The target is Cytochrome B: MIKKTLSTLCLSAIITLSSGVVGAADLEQNMKTLGKNYKAFNQANTQQEALTALNNMQVAAVDAKTATPHSLHGLAKTDAKVQGYQAELDKLIAGIQESKTLVQDNKLAEAKVAGKKLAEIKDEGHQLYK

The starting antibody Fv (heavy-chain residues marked H:, light-chain residues L:, each chain numbered sequentially): VH: EVQLVQSGAEVKKPGASVKVSCKASGYTVTGSITYWVRQAPGQGLEWIGEIIPVVDKTNFNEKFKSRATLTVDTSTSTAYLELSSLRSEDTAVYYCARGYNYEYWGQGTLVTVSS VL: DIQMTQSPSSLSASVGDRVTITCKASQNVNNRLAWFQQKPGKAPKGLIRSASTLASGVPSRFSGSGSGTDFTLTISSLQPEDFATYYCQQSSSFPYTFGQGTKVEIK

This is the structural model for those sequences.
């Protein structure tokens, strides 16, 4: 196999393995990962430190979309509460991306101000759907 | 300072379509959620829907889903609401709001539907 | 749809009065309850989110309480700029819904 083709397939396989394995992951673990990395983001002094924390938050938020909160067990995917859970995680992902864009534009202080809502979205979503 | 500026008032006939724009100035982040809310004359507020561009997701009040389209042009920081098959009961002020907690609001766009 | 019912629909009050507005949800919305203020000819403005959290720049005379189905907005000492219409909104379940509004008028 050509090296470049194998590298592309390896990246796809890594993503698939993460999705497959983490897709069964406990929602509580995803919430702990979000909290830990939110703290690391606010403490970050460099662009790279901030991006690493925000990327880890994004992975955990995406993984949480594959979990089913205890309060929603047995409900169809079309149920308004299940749709609301998905929408809250989508809004969290959007907020993470907003902060990432600001960090990438060398606006770390502005990114942290914009990022204050991330804790709110995470905590309210957890309380609502735990 | 962030400001949302909406397009001007519109007068439409029943069966027509309207497209309301909502441009953000002073803030250009493309990932922010945009909400659309309307208010008929002398009435309360009604949630139409929302768009979340970074995840390519739109959520609608089912009442509007068959007639409403939400889009965002990220290069201009402009959100759009298009509402088709207009009826007289669609006469309202249409608001955009931006941010998870409705932090910023447009000035509103009056759409009048009359024959 | 979750129906949000505000009480009263309108009230008259004097500057300095304590004003209480209630909002009742037809089903549990947890703390996913916001309060908005709207003055004539203006867009709404967020006052309270998550039932009790004051929005930035909102005076401390505004407070919110409640959870589940029963919520209260309180203005501890009404000011001239507080004469407006107040709306609650739930964001627990789609579609998000507003109460019918409470108009606070000068007595």
């Amino acid at each position: 196999m050509i090296k470049k083709t194998l590298s592309t397939l390896c990246l796809s396989a890594i993503i698939t393995l993460s999705s497959g394995v983490v897709g069964a992951a406990d929602l509580e673990q995803n919430m702990k990962t979000l909290g830990k990395n939110y703290k690391a983001f606010n403490q970050a002094n460099t662009q790279q430190e901030a991006l690493t924390a925000l990327n880890n938050m994004q992975v955990a938020a995406v993984d949480a979309k594959t979990a089913t909160p205890h309060s929603l067990h047995g409900l169809a995917k079309t149920d308004a509460k299940v749709q609301g859970y998905q929408a809250e995680l989508d809004k969290l992902i959007a907020g993470i991306q907003e902060s990432k864009t600001l960090v990438q534009d060398n606006k770390l202080a502005e990114a942290k101000v914009a990022g204050k809502k991330l804790a709110e979205i995470k905590d309210e979503g957890h309380q609502l759907y735990k | 300072e962030v400001q949302l500026v909406q397009s001007g008032a519109e007068v439409k006939k029943p069966g027509a379509s309207v497209k309301v724009s909502c441009k953000a100035s002073g803030y250009t982040v493309t990932g922010s959620i945009t909400y659309w809310v309307r208010q008929a004359p002398g009435q309360g507020l009604e949630w139409i829907g929302e768009i979340i561009p970074v995840v390519d997701k739109t959520n609608f009040n089912e009442k509007f889903k068959s007639r409403a389209t939400l889009t965002v042009d990220t290069s201009t920081s402009t959100a759009y609401l298009e509402l088709s098959s207009l009826r007289s009961e669609d006469t309202a002020v249409y608001y955009c709001a931006r941010g998870y907690n409705y932090e910023y609001w447009g000035q509103g766009t009056l759409v009048t539907v009359s024959s | 749809d979750i129906q949000m019912t505000q009480s009263p629909s309108s009230l008259s009050a004097s500057v300095g009065d304590r004003v209480t507005i209630t909002c009742k949800a037809s089903q549990n919305v947890n703390n996913r309850l916001a309060w908005f203020q709207q003055k004539p000819g203006k867009a709404p403005k967020g006052l309270i989110r998550s039932a009790s959290t004051l929005a930035s720049g909102v005076p401390s005379r505004f407070s919110g309480s409640g959870s589940g189905t029963d919520f209260t907005l309180t203005i501890s000492s009404l000011q001239p700029e507080d004469f407006a219409t107040y709306y609650c909104q739930q964001s627990s379940s789609f579609p998000y819904t507003f109460g019918q509004g409470t108009k606070v008028e000068i007595k």

Every structure and outcome here comes from a prediction model, and none was measured.

How does H:Gly31→Trp/H:Tyr100→Ile look for binding?

Result: Unremarkable, with predicted binding about the same. H:Gly31 only grazes target Ala94, while tryptophan reaches target Gln97. Isoleucine keeps the tyrosine's packing against target Lys91 and Ile121 but loses its hydrogen bond to target Glu88. The pose shifts and H:Ile52 loses its contacts, so gains and losses may cancel. The parent sequence stays.

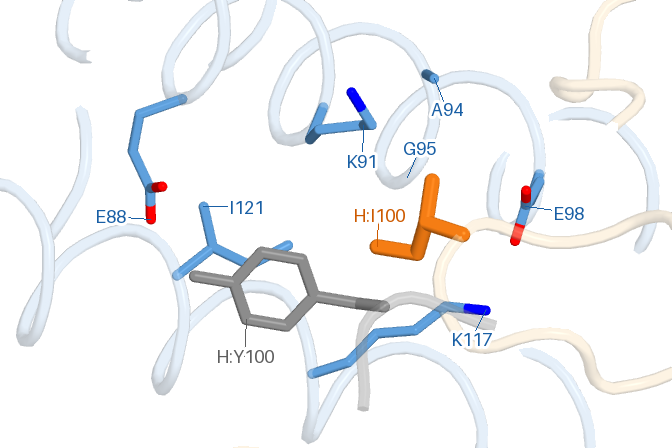
H:Tyr100→Ile, old side chain gray and new orange, with target residues including Glu88, Lys91 and Ile121 in blue. Dashes in these pictures mark polar contacts in a single prediction; the discussion ignores those that don't recur across predictions.

Is H:Asn101→Pro/L:Phe94→Leu a favourable change?

Result: Neutral in the prediction, so neither substitution is kept. Proline has no side-chain donor to replace the asparagine's hydrogen bond to target Glu120. In CDR-L3, leucine still touches target Gln83, loses target Ala87 and adds a backbone hydrogen bond to target Ala80, which may compensate.

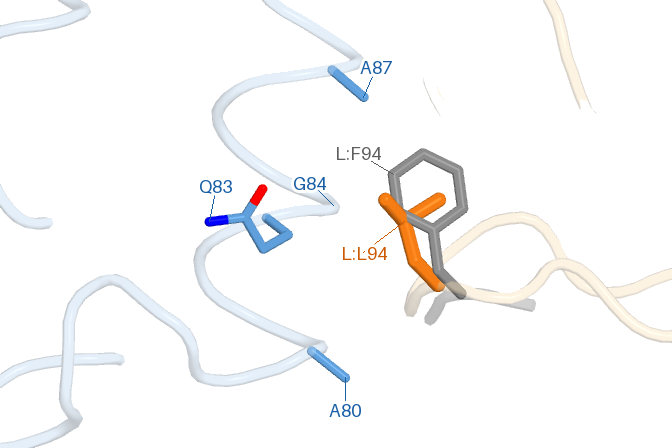
L:Phe94→Leu beside target Ala80, Gln83 and Ala87.

Does H:Val55→Ile/H:Tyr100→Phe/L:Ser93→Pro weaken or strengthen binding?

Result: It greatly weakens predicted binding and is dropped. In the parent sequence, H:Val55 rests against target Asp90 and Ile93, H:Tyr100 hydrogen-bonds to target Glu88, and L:Ser93 skims target Ala80. Losing the tyrosine hydroxyl could matter, but the candidate cannot be placed reliably, and no single substitution can be blamed.

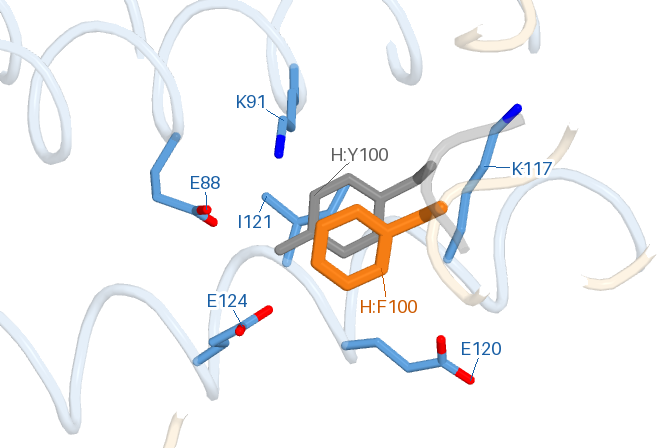
H:Tyr100→Phe with target Glu88, Lys91 and Ile121.

Is H:Gly31→Asn/L:Arg49→Gly/L:Tyr96→Leu tolerated without loss of affinity?

Result: No, predicted affinity falls sharply, and the parent sequence stands. H:Gly31 has little contact to lose, but the framework residue L:Arg49 forms a salt bridge with target Glu120, and L:Tyr96 hydrogen-bonds to target Lys91. Glycine and leucine cannot supply those side-chain bonds. That is a plausible cause, though there is no dependable pose to check it against.

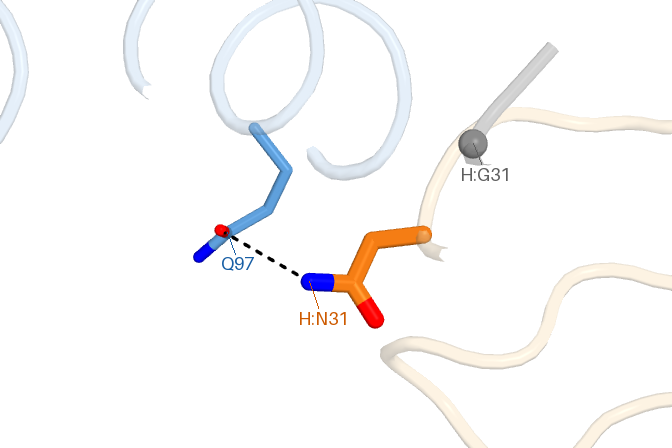
H:Gly31→Asn with target Gln97.

Would L:Asn31→Asp disrupt binding?

Result: Yes, modelled binding is weaker, so asparagine stays. This CDR-L1 residue originally just brushes target Gln127. Aspartate is nearly the same size but puts a negative charge near target Glu124. The pose shifts, and H:Ile52 comes away from target Asp90 and Lys91. Repulsion is the likely cause, a reminder that even a peripheral residue feels nearby charges.

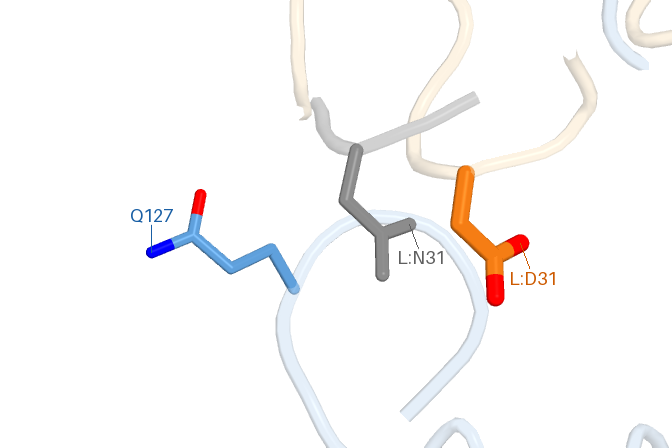
L:Asn31→Asp beside target Gln127.

How would binding shift if the binder took on H:Tyr100→Phe/H:Asn101→Leu?

Result: It is predicted to weaken a great deal, and the candidate is set aside. These CDR-H3 neighbours hydrogen-bond to target Glu88 and Glu120 respectively, and both replacements are nonpolar. Removing both donors may suit this acidic surface poorly, but no trustworthy pose emerges and the two effects cannot be separated.

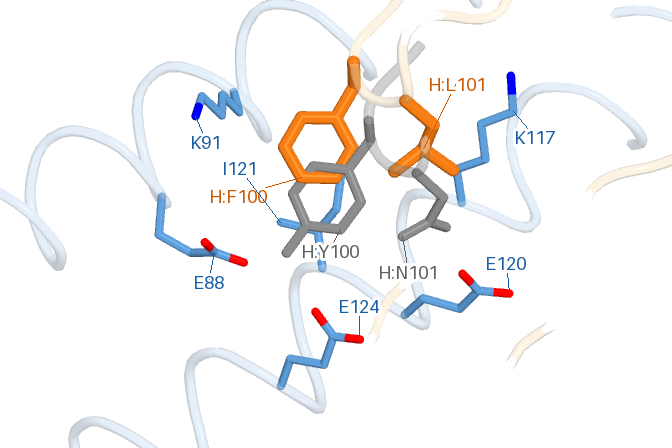
H:Tyr100→Phe/H:Asn101→Leu with target Glu88, Lys91, Glu120 and Glu124.

How does H:Glu50→Thr look for binding?

Result: Poor; computed binding deteriorates, and glutamate is retained. H:Glu50 in CDR-H2 forms a salt bridge with target Lys91, whereas the shorter, neutral threonine makes no lasting contact. The hydrogen bond from L:Tyr96 to that lysine also disappears, suggesting that the glutamate holds it in place for its other partner.

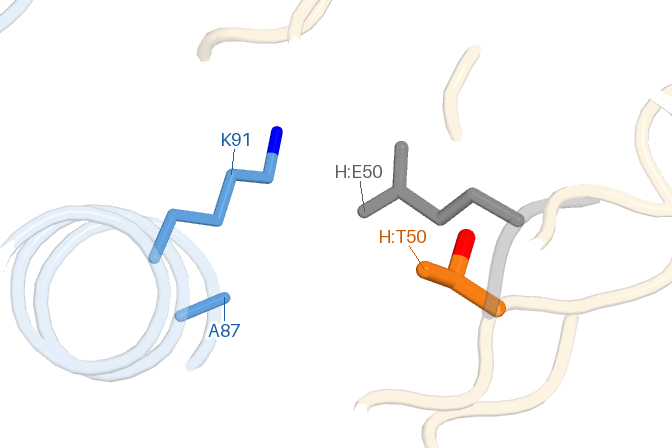
H:Glu50→Thr beside target Ala87 and Lys91.

Could H:Tyr100→Arg be a favourable change?

Result: No, the prediction is strongly unfavourable, and tyrosine stays. It lies against target Glu88, Lys91 and Ile121 while hydrogen-bonding to the glutamate. Arginine removes the aromatic ring and could bring positive charge close to target Lys91. This remains an inference, because the new complex is too uncertain to read.

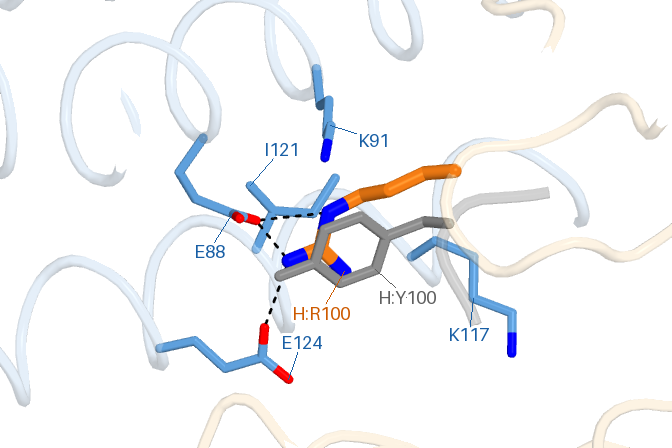
H:Tyr100→Arg with target Glu88, Lys91, Lys117 and Ile121.

Does H:Asn101→Tyr weaken or strengthen binding?

Result: It strengthens predicted binding, and this candidate becomes the parent sequence. Tyrosine hydrogen-bonds to target Glu120 just as asparagine does, while L:Arg49 loses its packing against that residue. These contacts do not explain the gain by themselves. Perhaps the larger ring covers more of the helix while keeping a polar tip.

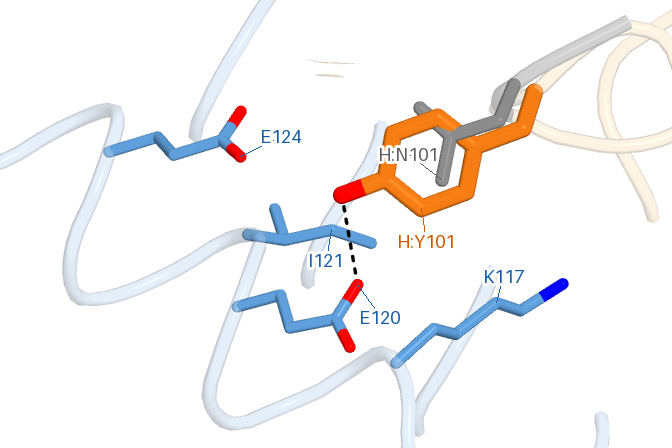
H:Asn101→Tyr beside target Lys117, Glu120, Ile121 and Glu124.

Is H:Gly31→Phe tolerated without loss of affinity?

Result: Yes, with predicted affinity essentially unchanged, so the parent sequence is not replaced. Where glycine makes only glancing contact with target Ala94, the ring extends from CDR-H1 to lie against target Gln97. An added contact does not automatically make a better design.

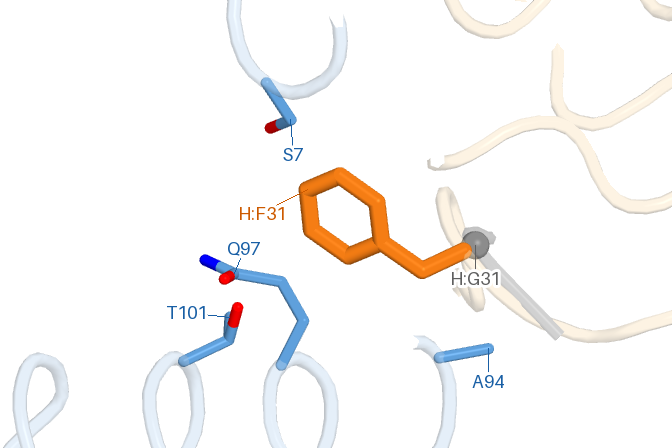
H:Gly31→Phe near target Ala94, Gln97 and Thr101, with the old binder overlaid on the new pose.

Would H:Gly31→Phe/H:Ile33→Val disrupt binding?

Result: No, it enhances modelled binding, and both substitutions carry forward. Phenylalanine again meets target Gln97, valine keeps the isoleucine's contact with target Lys91, and L:Phe94 picks up target Gln83. Since phenylalanine alone is neutral, the valine makes the difference, either by itself or together with the ring. A smaller side chain may let the surfaces settle more comfortably.

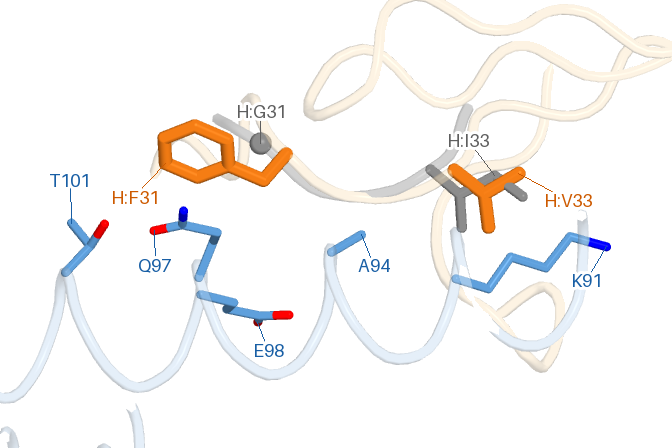
H:Gly31→Phe/H:Ile33→Val beside target Lys91, Ala94 and Gln97.

How would binding shift with H:Tyr27→Lys/H:Phe31→Tyr/L:Arg32→Lys?

Result: It is expected to strengthen, and all three join the parent sequence. H:Lys27 grazes target Thr101, where tyrosine has no stable contact, and H:Tyr31 stays against target Gln97. L:Lys32 preserves the arginine's salt bridges to target Glu88 and Glu124 and its contact with target Leu128, and adds packing against target Glu124.

Elsewhere, H:Thr28, H:Ser32 and H:Glu50 gain packing, while H:Tyr101 loses its hydrogen bond to target Glu120. The benefit may be a closer overall fit, but it cannot be assigned to one substitution.

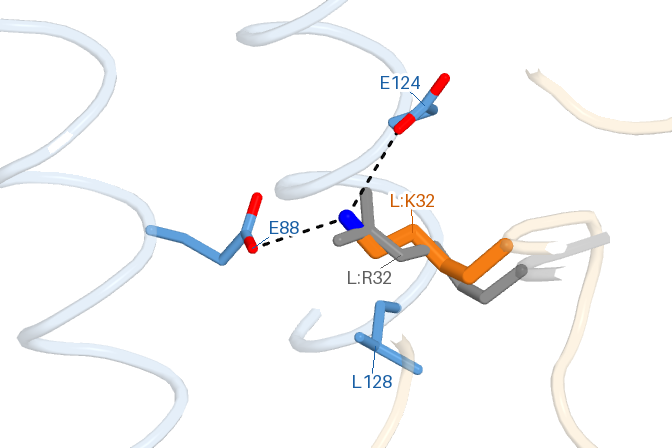
L:Arg32→Lys beside target Glu88, Glu124 and Leu128.

How does L:Arg49→Tyr look for binding?

Result: Unremarkable; computed binding holds about level, and arginine stays. The salt bridge to target Glu120 gives way to ring packing, while L:Ser50 and L:Thr53 gain hydrogen bonds to the same glutamate. Neutral contacts seem able to stand in for the charged one here.

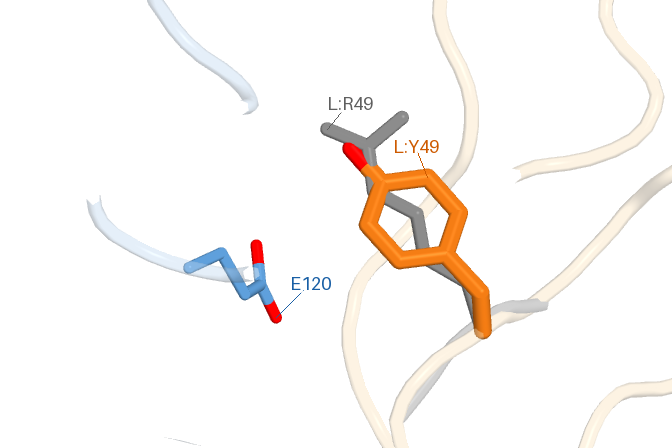
L:Arg49→Tyr beside target Glu120.

Would you call H:Ile52→Asn a favourable change?

Result: No, it is predicted to be highly unfavourable and is discarded. In CDR-H2, isoleucine nestles against target Asp90 and Lys91. Asparagine instead hydrogen-bonds to the backbone of target Asp90, and both H:Glu50 and H:Tyr101 lose some packing. Charged residues have hydrocarbon stems too, and a polar amide probably fits poorly against them.

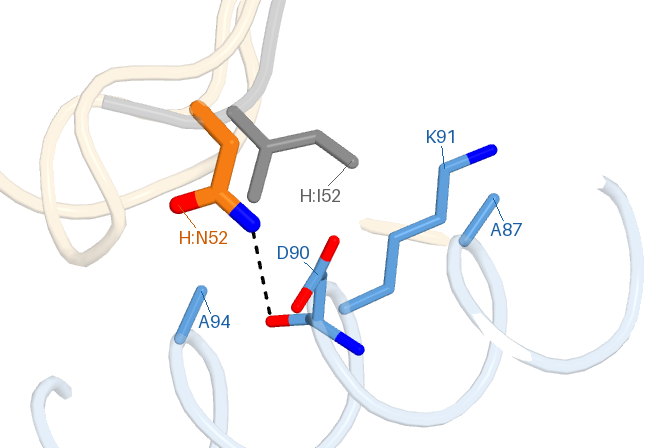
H:Ile52→Asn beside target Ala87, Asp90, Lys91 and Ala94.

The best design carries H:Tyr27→Lys/H:Gly31→Tyr/H:Ile33→Val/H:Asn101→Tyr/L:Arg32→Lys and is predicted to bind far better than the start: VH: EVQLVQSGAEVKKPGASVKVSCKASGKTVTYSVTYWVRQAPGQGLEWIGEIIPVVDKTNFNEKFKSRATLTVDTSTSTAYLELSSLRSEDTAVYYCARGYYYEYWGQGTLVTVSS VL: DIQMTQSPSSLSASVGDRVTITCKASQNVNNKLAWFQQKPGKAPKGLIRSASTLASGVPSRFSGSGSGTDFTLTISSLQPEDFATYYCQQSSSFPYTFGQGTKVEIK

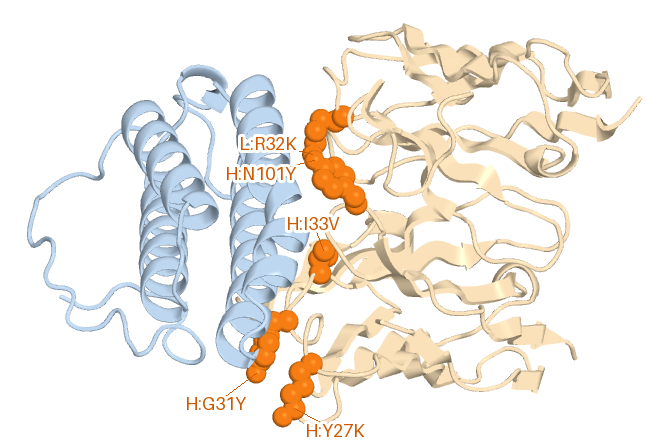
The whole final complex, target pale blue and binder pale orange, with side chains that differ from the start as orange spheres.

For this target, the predictions favour a binder that surrounds target Lys91 with both polar and nonpolar partners: an acid at H:50, a hydrogen-bonding tyrosine at L:96, and aliphatic side chains at H:33 and H:52. Tyrosine at H:100 links this cluster to target Glu88 and Ile121 and is the safest choice there. Isoleucine is tolerated alongside H:Trp31, while phenylalanine appears only in combinations that fare badly.

Along the acidic patch of target Glu88, Glu120 and Glu124, the models favour positive charges and hydrogen-bond donors. That means lysine at L:32 in the best design, arginine or tyrosine at L:49, and tyrosine at H:101, which ends up against target Lys117 and Ile121 and hydrogen-bonded to target Glu124. An aromatic ring at H:31 fits against target Gln97, though phenylalanine there brings no predicted gain alone.

The predictions argue against an acid at L:31, arginine at H:100, removing the charge at H:50, and trading the hydrophobic packing at H:52 for a polar contact.